Nanobody design against lipid A 3-O-deacylase (PagL)

The starting design is a 115-residue nanobody that lies against the C-terminal end of PagL from Paracoccaceae and a nearby loop. All structures and binding outcomes here are computational predictions, not experimental measurements. Numbering is sequential along each chain, not by an antibody scheme.

Target sequence: MVRTSVLAAILAASIGAAPTAAQEAPALTFALGANSSGSFEGFAGWRGAPVWHGFQPTVGASLSNRGEGWVGAGLAYTWRAAQQPGFLRVAVMPGLYRQGNGRNLGGAIEFRSSLEVGLRLRSGGEVALGVAHRSNAGIYNTNPGLNTAYLGYSMPLD

Starting nanobody: EVQLVESGGGLVQAGESLRLSCAASGSISGANSLGWYRQPPGKQREGVAAIILDVITRYAESVKGRFAISKANAKNTVYLQMNSLRPEDTAVYYCKVSTVLDAYWGQGTQVTVSS

Structure prediction before any mutation:
């Protein structure tokens, strides 16, 4: 039996301690991605300074080449490797979706959950590779979902 | 690679003005951010003013309404207009230019404000 707590301990030890508020700064965030629906999307957003236990508020919007649109806000959290440029970040963002000429997701309310790994650059910016999942969390009669693989870049505002 | 040279620092009386200049060896029109930082005696370097993506201008609370950042792309120069100077503005002032991958700093120019 594979223990989930063993995997979490290994990951936490590999990345280091949870970030302090002093390690995280507000940033503009950008990403380009490919959706499981077959479309490509751009994402732009903002991640604010930590407000509560290291969590950063975040807002963002995306639009695909098929008109699949989404706008939302939520929280992000970052683990950084000790004395290394590597980081792991998760975010959960409730939002509103418009299918355009793309995938019907069962309704307008869609939560965007994301996981990204990346590197801090000498400029203070970050590059990342990530995955995101949009789900209505069962609020509607159907929940097809939308997965996105993306390349991200963020730029600090401080 | 961009080299930055600050100028315009000096000794002034409280209430007077100074204008700092930062000459860049290359184009600044493609920079992610352009800014001024300062290091007061015995303190850590702190942000003063920045132009971000040519659209967003940010200032430290302690200098809002007194300082103005600007640039001249044709001259590859960033400016900091400092009005109504106070003794607590005494610091070494540094210019910073950030690109996507790298950040460049100037050598610094001393500003001293006497009471």
């Amino acid at each position: 039996m594979v223990r989930t707590s063993v995997l979490a301990a290994i990951l936490a030890a590999s990345i280091g301690a949870a970030p302090t508020a002093a390690q995280e700064a507000p940033a503009l965030t950008f990403a380009l991605g490919a959706n499981s629906s077959g479309s490509f999307e751009g994402f732009a957003g903002w991640r604010g300074a930590p407000v509560w236990h290291g969590f950063q508020p975040t807002v963002g919007a995306s639009l695909s080449n098929r008109g699949e649109g989404w706008v939302g806000a939520g929280l992000a959290y970052t683990w950084r490797a000790a004395q290394q440029p590597g980081f792991l970040r998760v975010a959960v963002m409730p939002g509103l979706y418009r299918q355009g000429n793309g995938r019907n997701l069962g309704g307008a309310i869609e939560f965007r959950s994301s996981l990204e790994v990346g590197l801090r650059l000498r400029s203070g910016g970050e590059v990342a590779l990530g995955v995101a999942h949009r789900s209505n969390a069962g609020i509607y009669n159907t929940n097809p979902g939308l997965n996105t693989a993306y390349l991200g870049y963020s730029m600090p505002l401080d | 690679e961009v080299q930055l040279v600050e100028s315009g620092g000096g000794l002034v009386q409280a209430g007077e003005s100074l204008r700092l200049s930062c000459a860049a060896s290359g184009s600044i029109s493609g920079a992610n951010s352009l800014g001024w930082y300062r290091q007061p005696p015995g303190k850590q370097r702190e942000g003063v003013a920045a132009i971000i993506l040519d659209v967003i201008t940010r200032y430290a609370e302690s200098v809002k309404g007194r300082f103005a950042i600007s640039k001249a792309n044709a001259k590859n120069t960033v400016y900091l207009q400092m009005n109504s100077l106070r003794p607590e503005d005494t610091a070494v002032y540094y210019c910073k230019v950030s690109t996507v991958l790298d950040a460049y700093w100037g050598q610094g120019t001393q500003v001293t404000v006497s009471s």

In CDR1, N32 hydrogen-bonds to target Y153 and rests against M155, both on a strand. In CDR2, I52 and L53 also meet M155, and I52 reaches L157. Binder R58 and framework Y37 hydrogen-bond to the backbone of target L157 and D158, respectively. In CDR3, V100 and L101 make backbone hydrogen bonds to target S123 and lean on Y153 and L121, respectively, while D102 forms a salt bridge with target R122. Each variant is compared with the working design, the best one up to that point.

The first variant combines S98G, T99D and L101Y in CDR3. S98 and T99 only graze target S123, with T99 also brushing Y153, while L101 lies against L121. With these changes, the modelled complex seems much more loosely bound. No reliable pose emerges, so the cause is open: the glycine's flexibility, the new charge or the larger ring could each contribute.

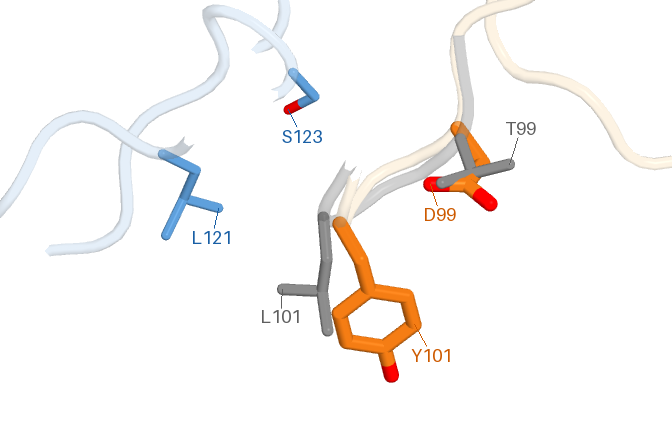
L101Y and T99D near target L121 and S123, laid onto the earlier design's pose, with old side chains gray, new ones orange and target residues blue. In every panel, a dashed line is a polar contact in that particular model; the description keeps to bonds found in a majority of the models.

L101F alone puts an aromatic ring in place of the leucine that touches target L121 and shares a backbone hydrogen bond with S123. No effect on affinity is expected. F101 still meets L121, and its backbone bonds to both R122 and S123. Main-chain bonding can survive a side-chain swap, which probably explains the tolerance.

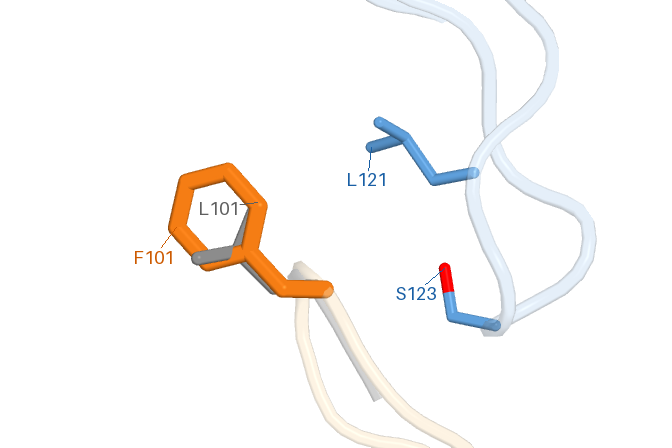
L101F beside target L121 and S123.

N32D turns the CDR1 amide that bonds to target Y153 and touches M155 into a carboxylate. In the prediction, it seems to diminish affinity sharply, and the binder finds no dependable placement. Aspartate is nearly the same shape as asparagine, so the likely trouble is chemical: its side chain cannot donate a hydrogen bond, and its charge is costly to bury beside methionine.

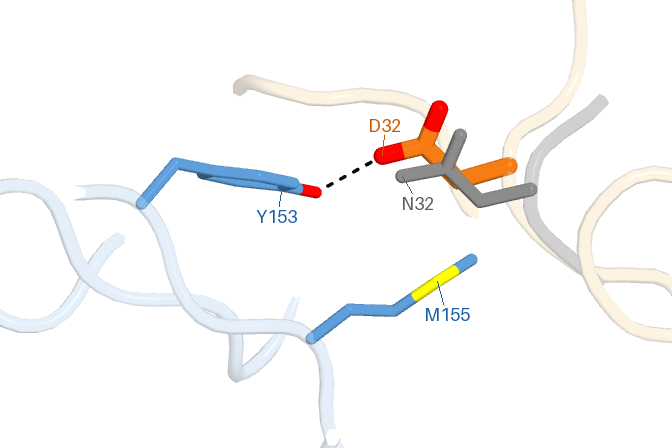
N32D with target Y153 and M155.

S98R puts a long, positive side chain in CDR3 where serine only skims target S123. For binding to the target, it is predicted to be beneficial. R98 forms a salt bridge with D158, hydrogen-bonds to the backbone of S123 and D158, and lies against S123 and P156. Its reach and charge appear to let it link the loop to the acidic end of the target chain. S98R enters the working design.

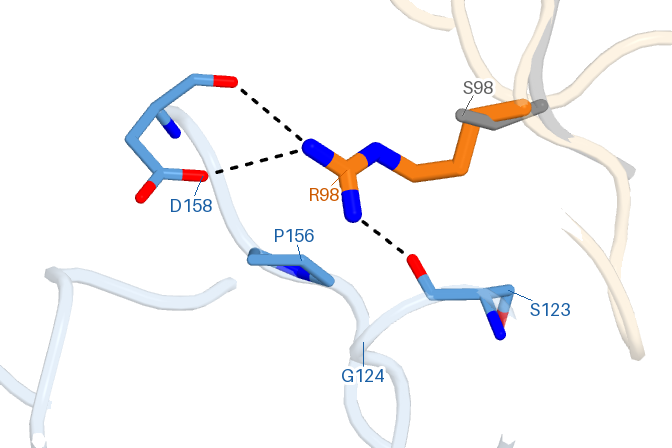
S98R among target S123, G124, P156 and D158.

N32L, R98K and D102S together alter the binder's hydrogen bond to target Y153 and its salt bridges to D158 and R122. With this set, the binder may well bind far less avidly, according to the model. The pose is too uncertain to read. Leucine and serine cannot reproduce the old polar interactions, and lysine keeps the charge with fewer hydrogen-bonding options than arginine, but their separate costs are unknown.

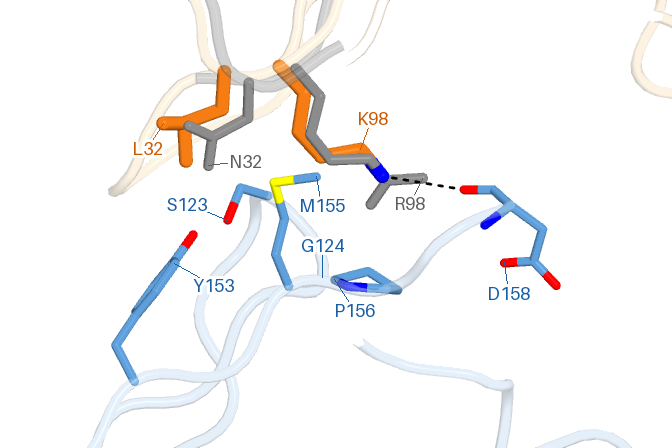
R98K and N32L with target S123, G124, Y153, M155, P156 and D158.

S33Q lengthens a CDR1 residue that has no lasting contact with the target. Judged against the working design, the variant's predicted hold is firmer. Q33 lies against target M155 and hydrogen-bonds to the backbone of P156, probably because glutamine spans a gap that serine cannot. Nearby, binder Y37 settles against D158, and K96 and R98 gain bonds to the backbone of D158 and P156, respectively. Binder R58 loses its bond to L157, V100 a backbone bond to Y153, and R98 its close fit against S123. S33Q is carried forward.

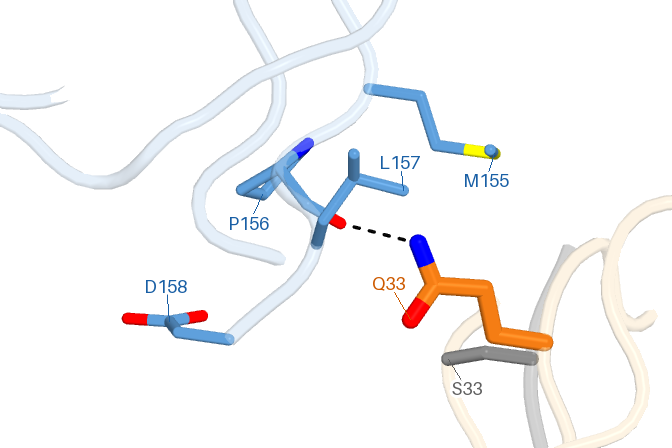
S33Q beside target M155, P156, L157 and D158.

G30S, N32L and Q33V all fall in CDR1. G30 makes no regular target contact, while N32 and Q33 both touch M155 and hydrogen-bond to Y153 and P156, respectively. With these changes, the computed complex seems far more loosely bound. The pose shifts: L32 still meets M155 and V33 touches L157, but their hydrogen bonds are gone, and S30 stays clear of the target. Binder V100 and L101 gain contacts with Y153, while Y37 no longer rests on D158, L53 leaves M155 and V100 loses its bond to S123. The two amides may help fix the binder's position, though this variant cannot apportion the loss.

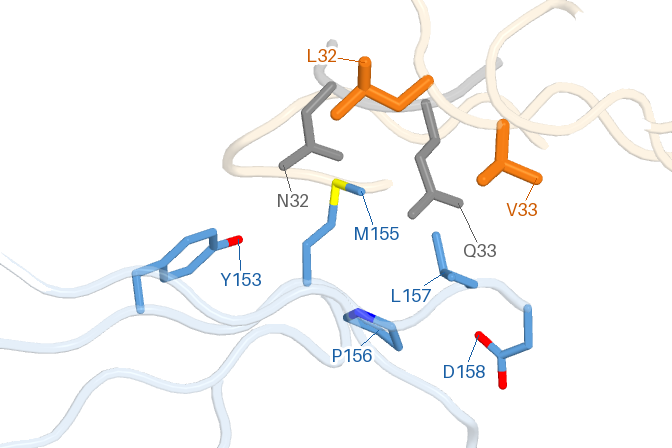
Q33V and N32L along target Y153, M155, P156, L157 and D158.

N32F, L53F and R98D place rings at two binder positions touching target M155 and reverse the charge that pairs with D158. The expected effect on affinity is strongly detrimental. The model settles on no convincing pose. Repulsion between binder D98 and target D158 is plausible, as is crowding around M155.

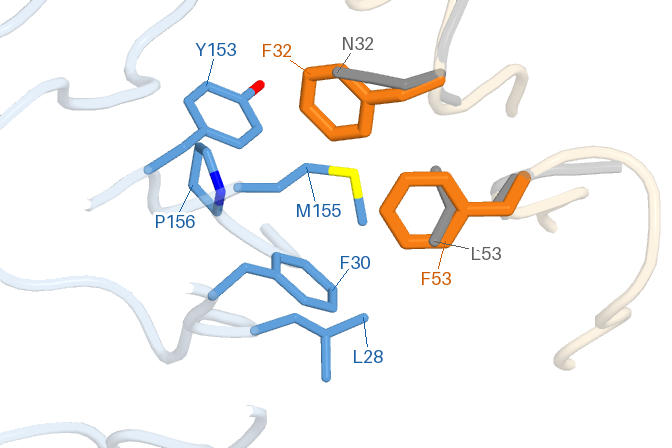
L53F and N32F, laid onto the earlier design's pose, with target L28, F30, Y153, M155 and P156.

L101V shortens the CDR3 side chain that rests on target L121. In the model, it seems to leave affinity intact. V101 loses that contact but keeps its backbone bonds to R122 and S123, further suggesting that the main chain matters most here. The working design keeps L101.

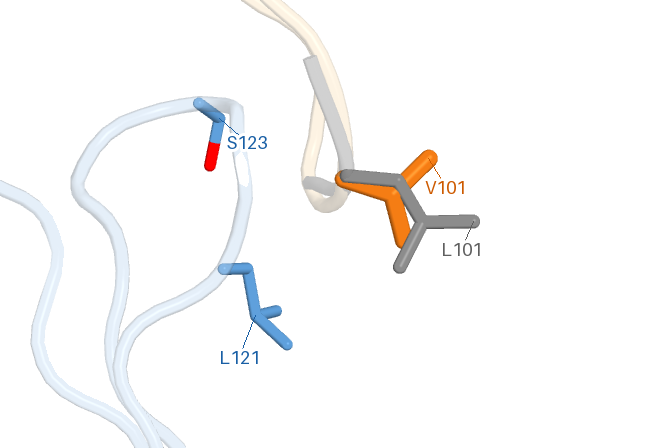
L101V near target L121 and S123.

The next variant carries L53V, R98L and A103G. L53 touches target M155, R98 engages S123, P156 and D158, and A103 sits against S123. For binding, the combination is predicted to be very harmful, and no trustworthy pose results. Leucine can make neither arginine's salt bridge nor its side-chain hydrogen bonds, a likely cost, although the two smaller residues may also weaken the fit.

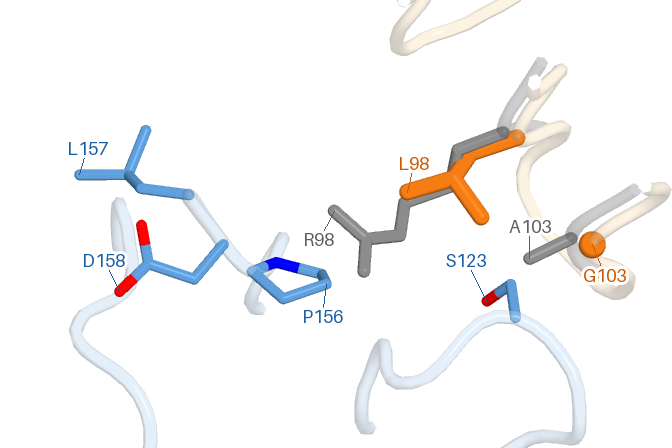
R98L and A103G with target S123, P156, L157 and D158.

I52V, L101T and A103T come together. I52 now only brushes target L28, M155 and L157, while L101 touches L121 and A103 touches S123. With these changes, the modelled binder may well bind just as before. V52 meets M155, T103 hydrogen-bonds to the backbone of S123, and T101 keeps its backbone bonds while losing L121. The differences may be minor or may cancel, and none is kept.

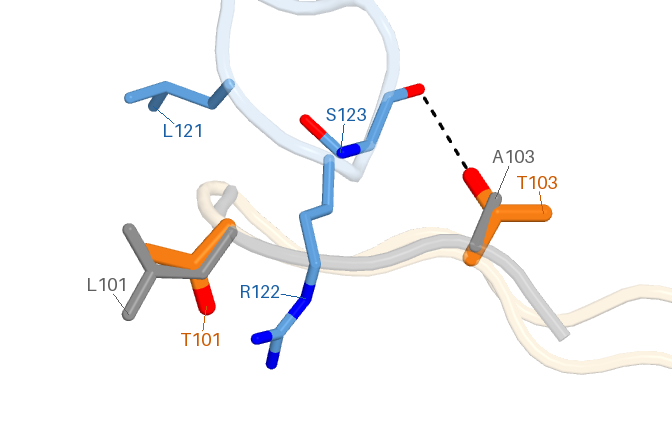
L101T and A103T beside target L121, R122 and S123.

N32F alone replaces the amide that bonds to target Y153 and touches M155. Against the working design, its predicted hold on the target is looser. F32 contacts both residues but cannot make the hydrogen bond. Binder V100 gains a backbone bond to Y153, while Q33 loses contact with M155 and L101 loses both L121 and its bond to R122. Taken with N32D, this suggests that the site prefers a small, neutral, hydrogen-bonding side chain.

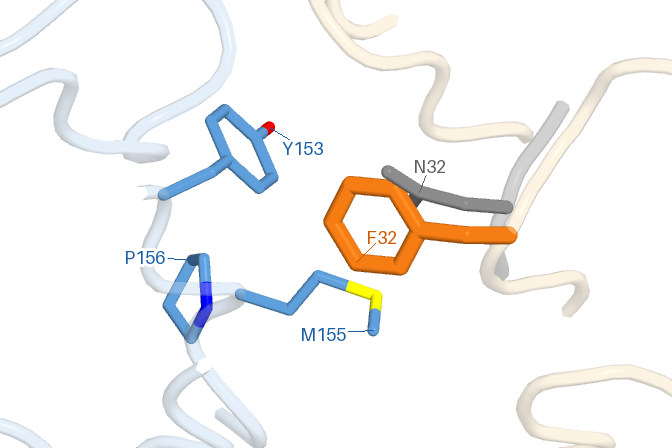
N32F with target Y153, M155 and P156.

V55I slightly enlarges a CDR2 residue with no consistent target contact. The predicted complex seems just as tightly bound. I55 does not engage the target either, which probably explains the result, and V55 stays.

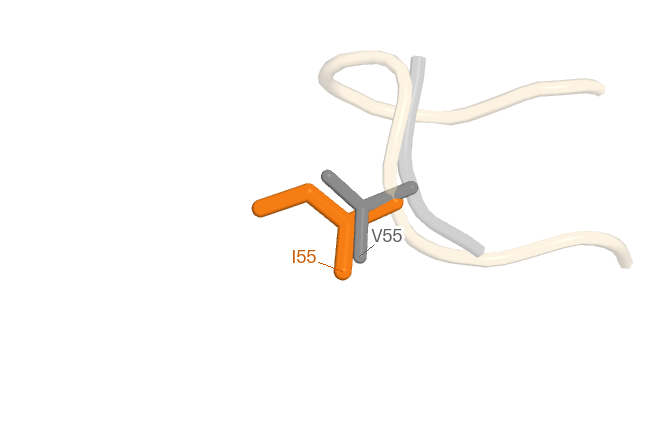
V55I, with no target residue close enough to be drawn.

I52L and R58L in CDR2 are combined with A103L in CDR3. I52 grazes target L28, M155 and L157, R58 only skims L157, and A103 rests on S123. The predicted effect on affinity is beneficial. L52 fits against M155, L103 keeps the contact with S123, and L58 meets L11 and I15 on the target's N-terminal helix, while binder R98 loses its bond to P156. Trading an underused charged residue for leucine beside a nonpolar helix is a plausible gain, but no change is isolated. All three join the working design.

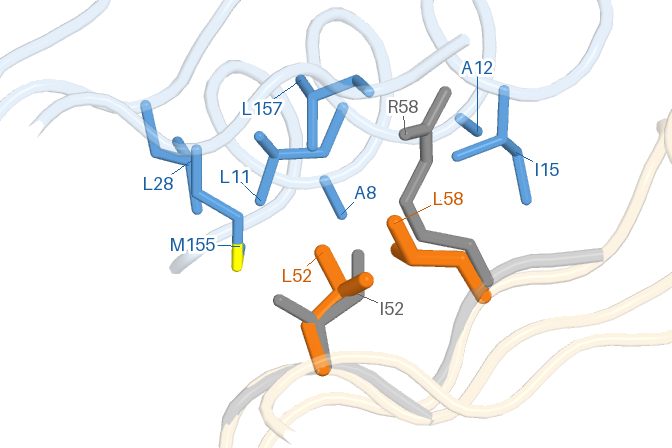
I52L and R58L with target A8, L11, A12, I15, L28, M155 and L157, the old binder laid onto the new pose.

L58I moves the branch point of the side chain touching target L11 and I15. The change seems to leave predicted affinity intact. I58 touches the same residues, suggesting that the helix accepts either aliphatic shape. L58 is retained.

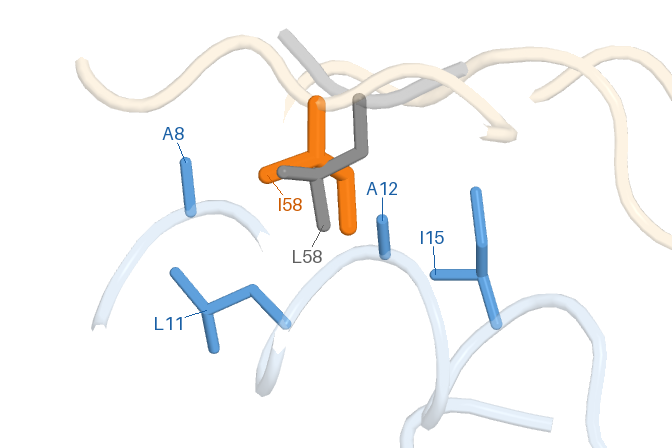
L58I beside target A8, L11, A12 and I15.

I56W, V100F and L103N alter the binder residues that lie against target L11, Y153 and S123, respectively. For binding, the set is predicted to be harmful. W56 makes no stable contact, F100 touches L121, V127 and Y153 while keeping its backbone bond to S123, and N103 still meets S123. Losing the helix contact may outweigh the ring's wider reach, but the changes cannot be separated.

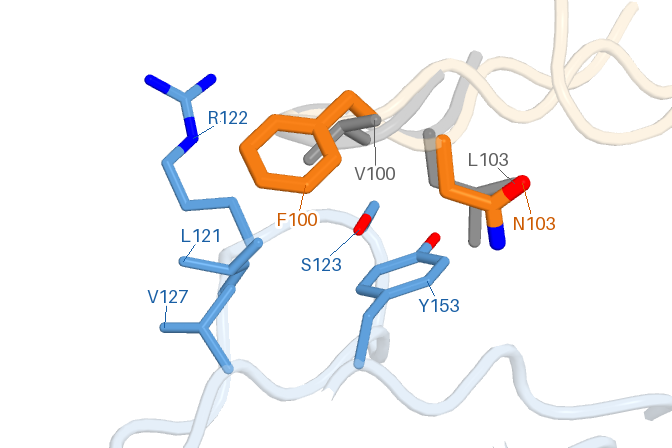
V100F and L103N with target L121, R122, S123, V127 and Y153.

The best design overall carries S33Q, I52L, R58L, S98R and A103L. It is predicted to bind far better than the start, with moderate confidence in its modelled interface.

Final sequence: EVQLVESGGGLVQAGESLRLSCAASGSISGANQLGWYRQPPGKQREGVAAILLDVITLYAESVKGRFAISKANAKNTVYLQMNSLRPEDTAVYYCKVRTVLDLYWGQGTQVTVSS

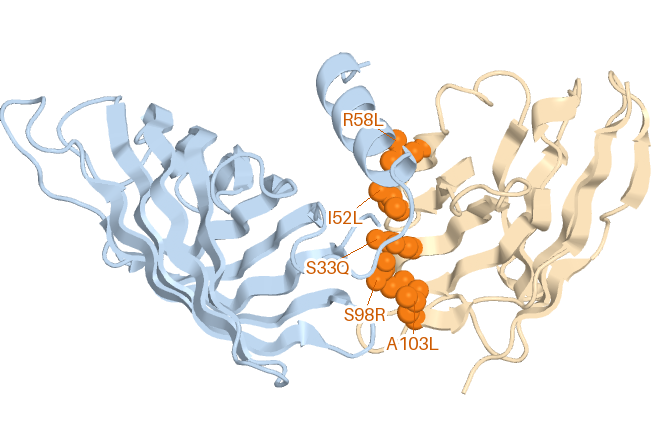
The final complex, with the target pale blue, the binder pale orange and the side chains that differ from the start as orange spheres.

Against this target, the predictions favor polar anchors along the C-terminal residues, flanked by nonpolar contacts. The clearest preferences are asparagine at binder position 32 for target Y153, glutamine at 33 for M155 and the P156 backbone, and arginine at 98 for D158 and the S123 backbone. Binder Y37 and K96 also hold D158, and D102 pairs with R122, though none is tested alone. Aliphatic side chains appear to suit positions 52 and 53 beside M155, and 56 and 58 on the L11 and I15 helix, with support coming mostly from combined changes. Binder positions 100 and 101 bond to the S123 loop through their backbone, and 101 accepts several side chains. The predictions argue against aspartate or phenylalanine at 32 and, less directly, against giving up Q33 or R98 or putting tryptophan at 56.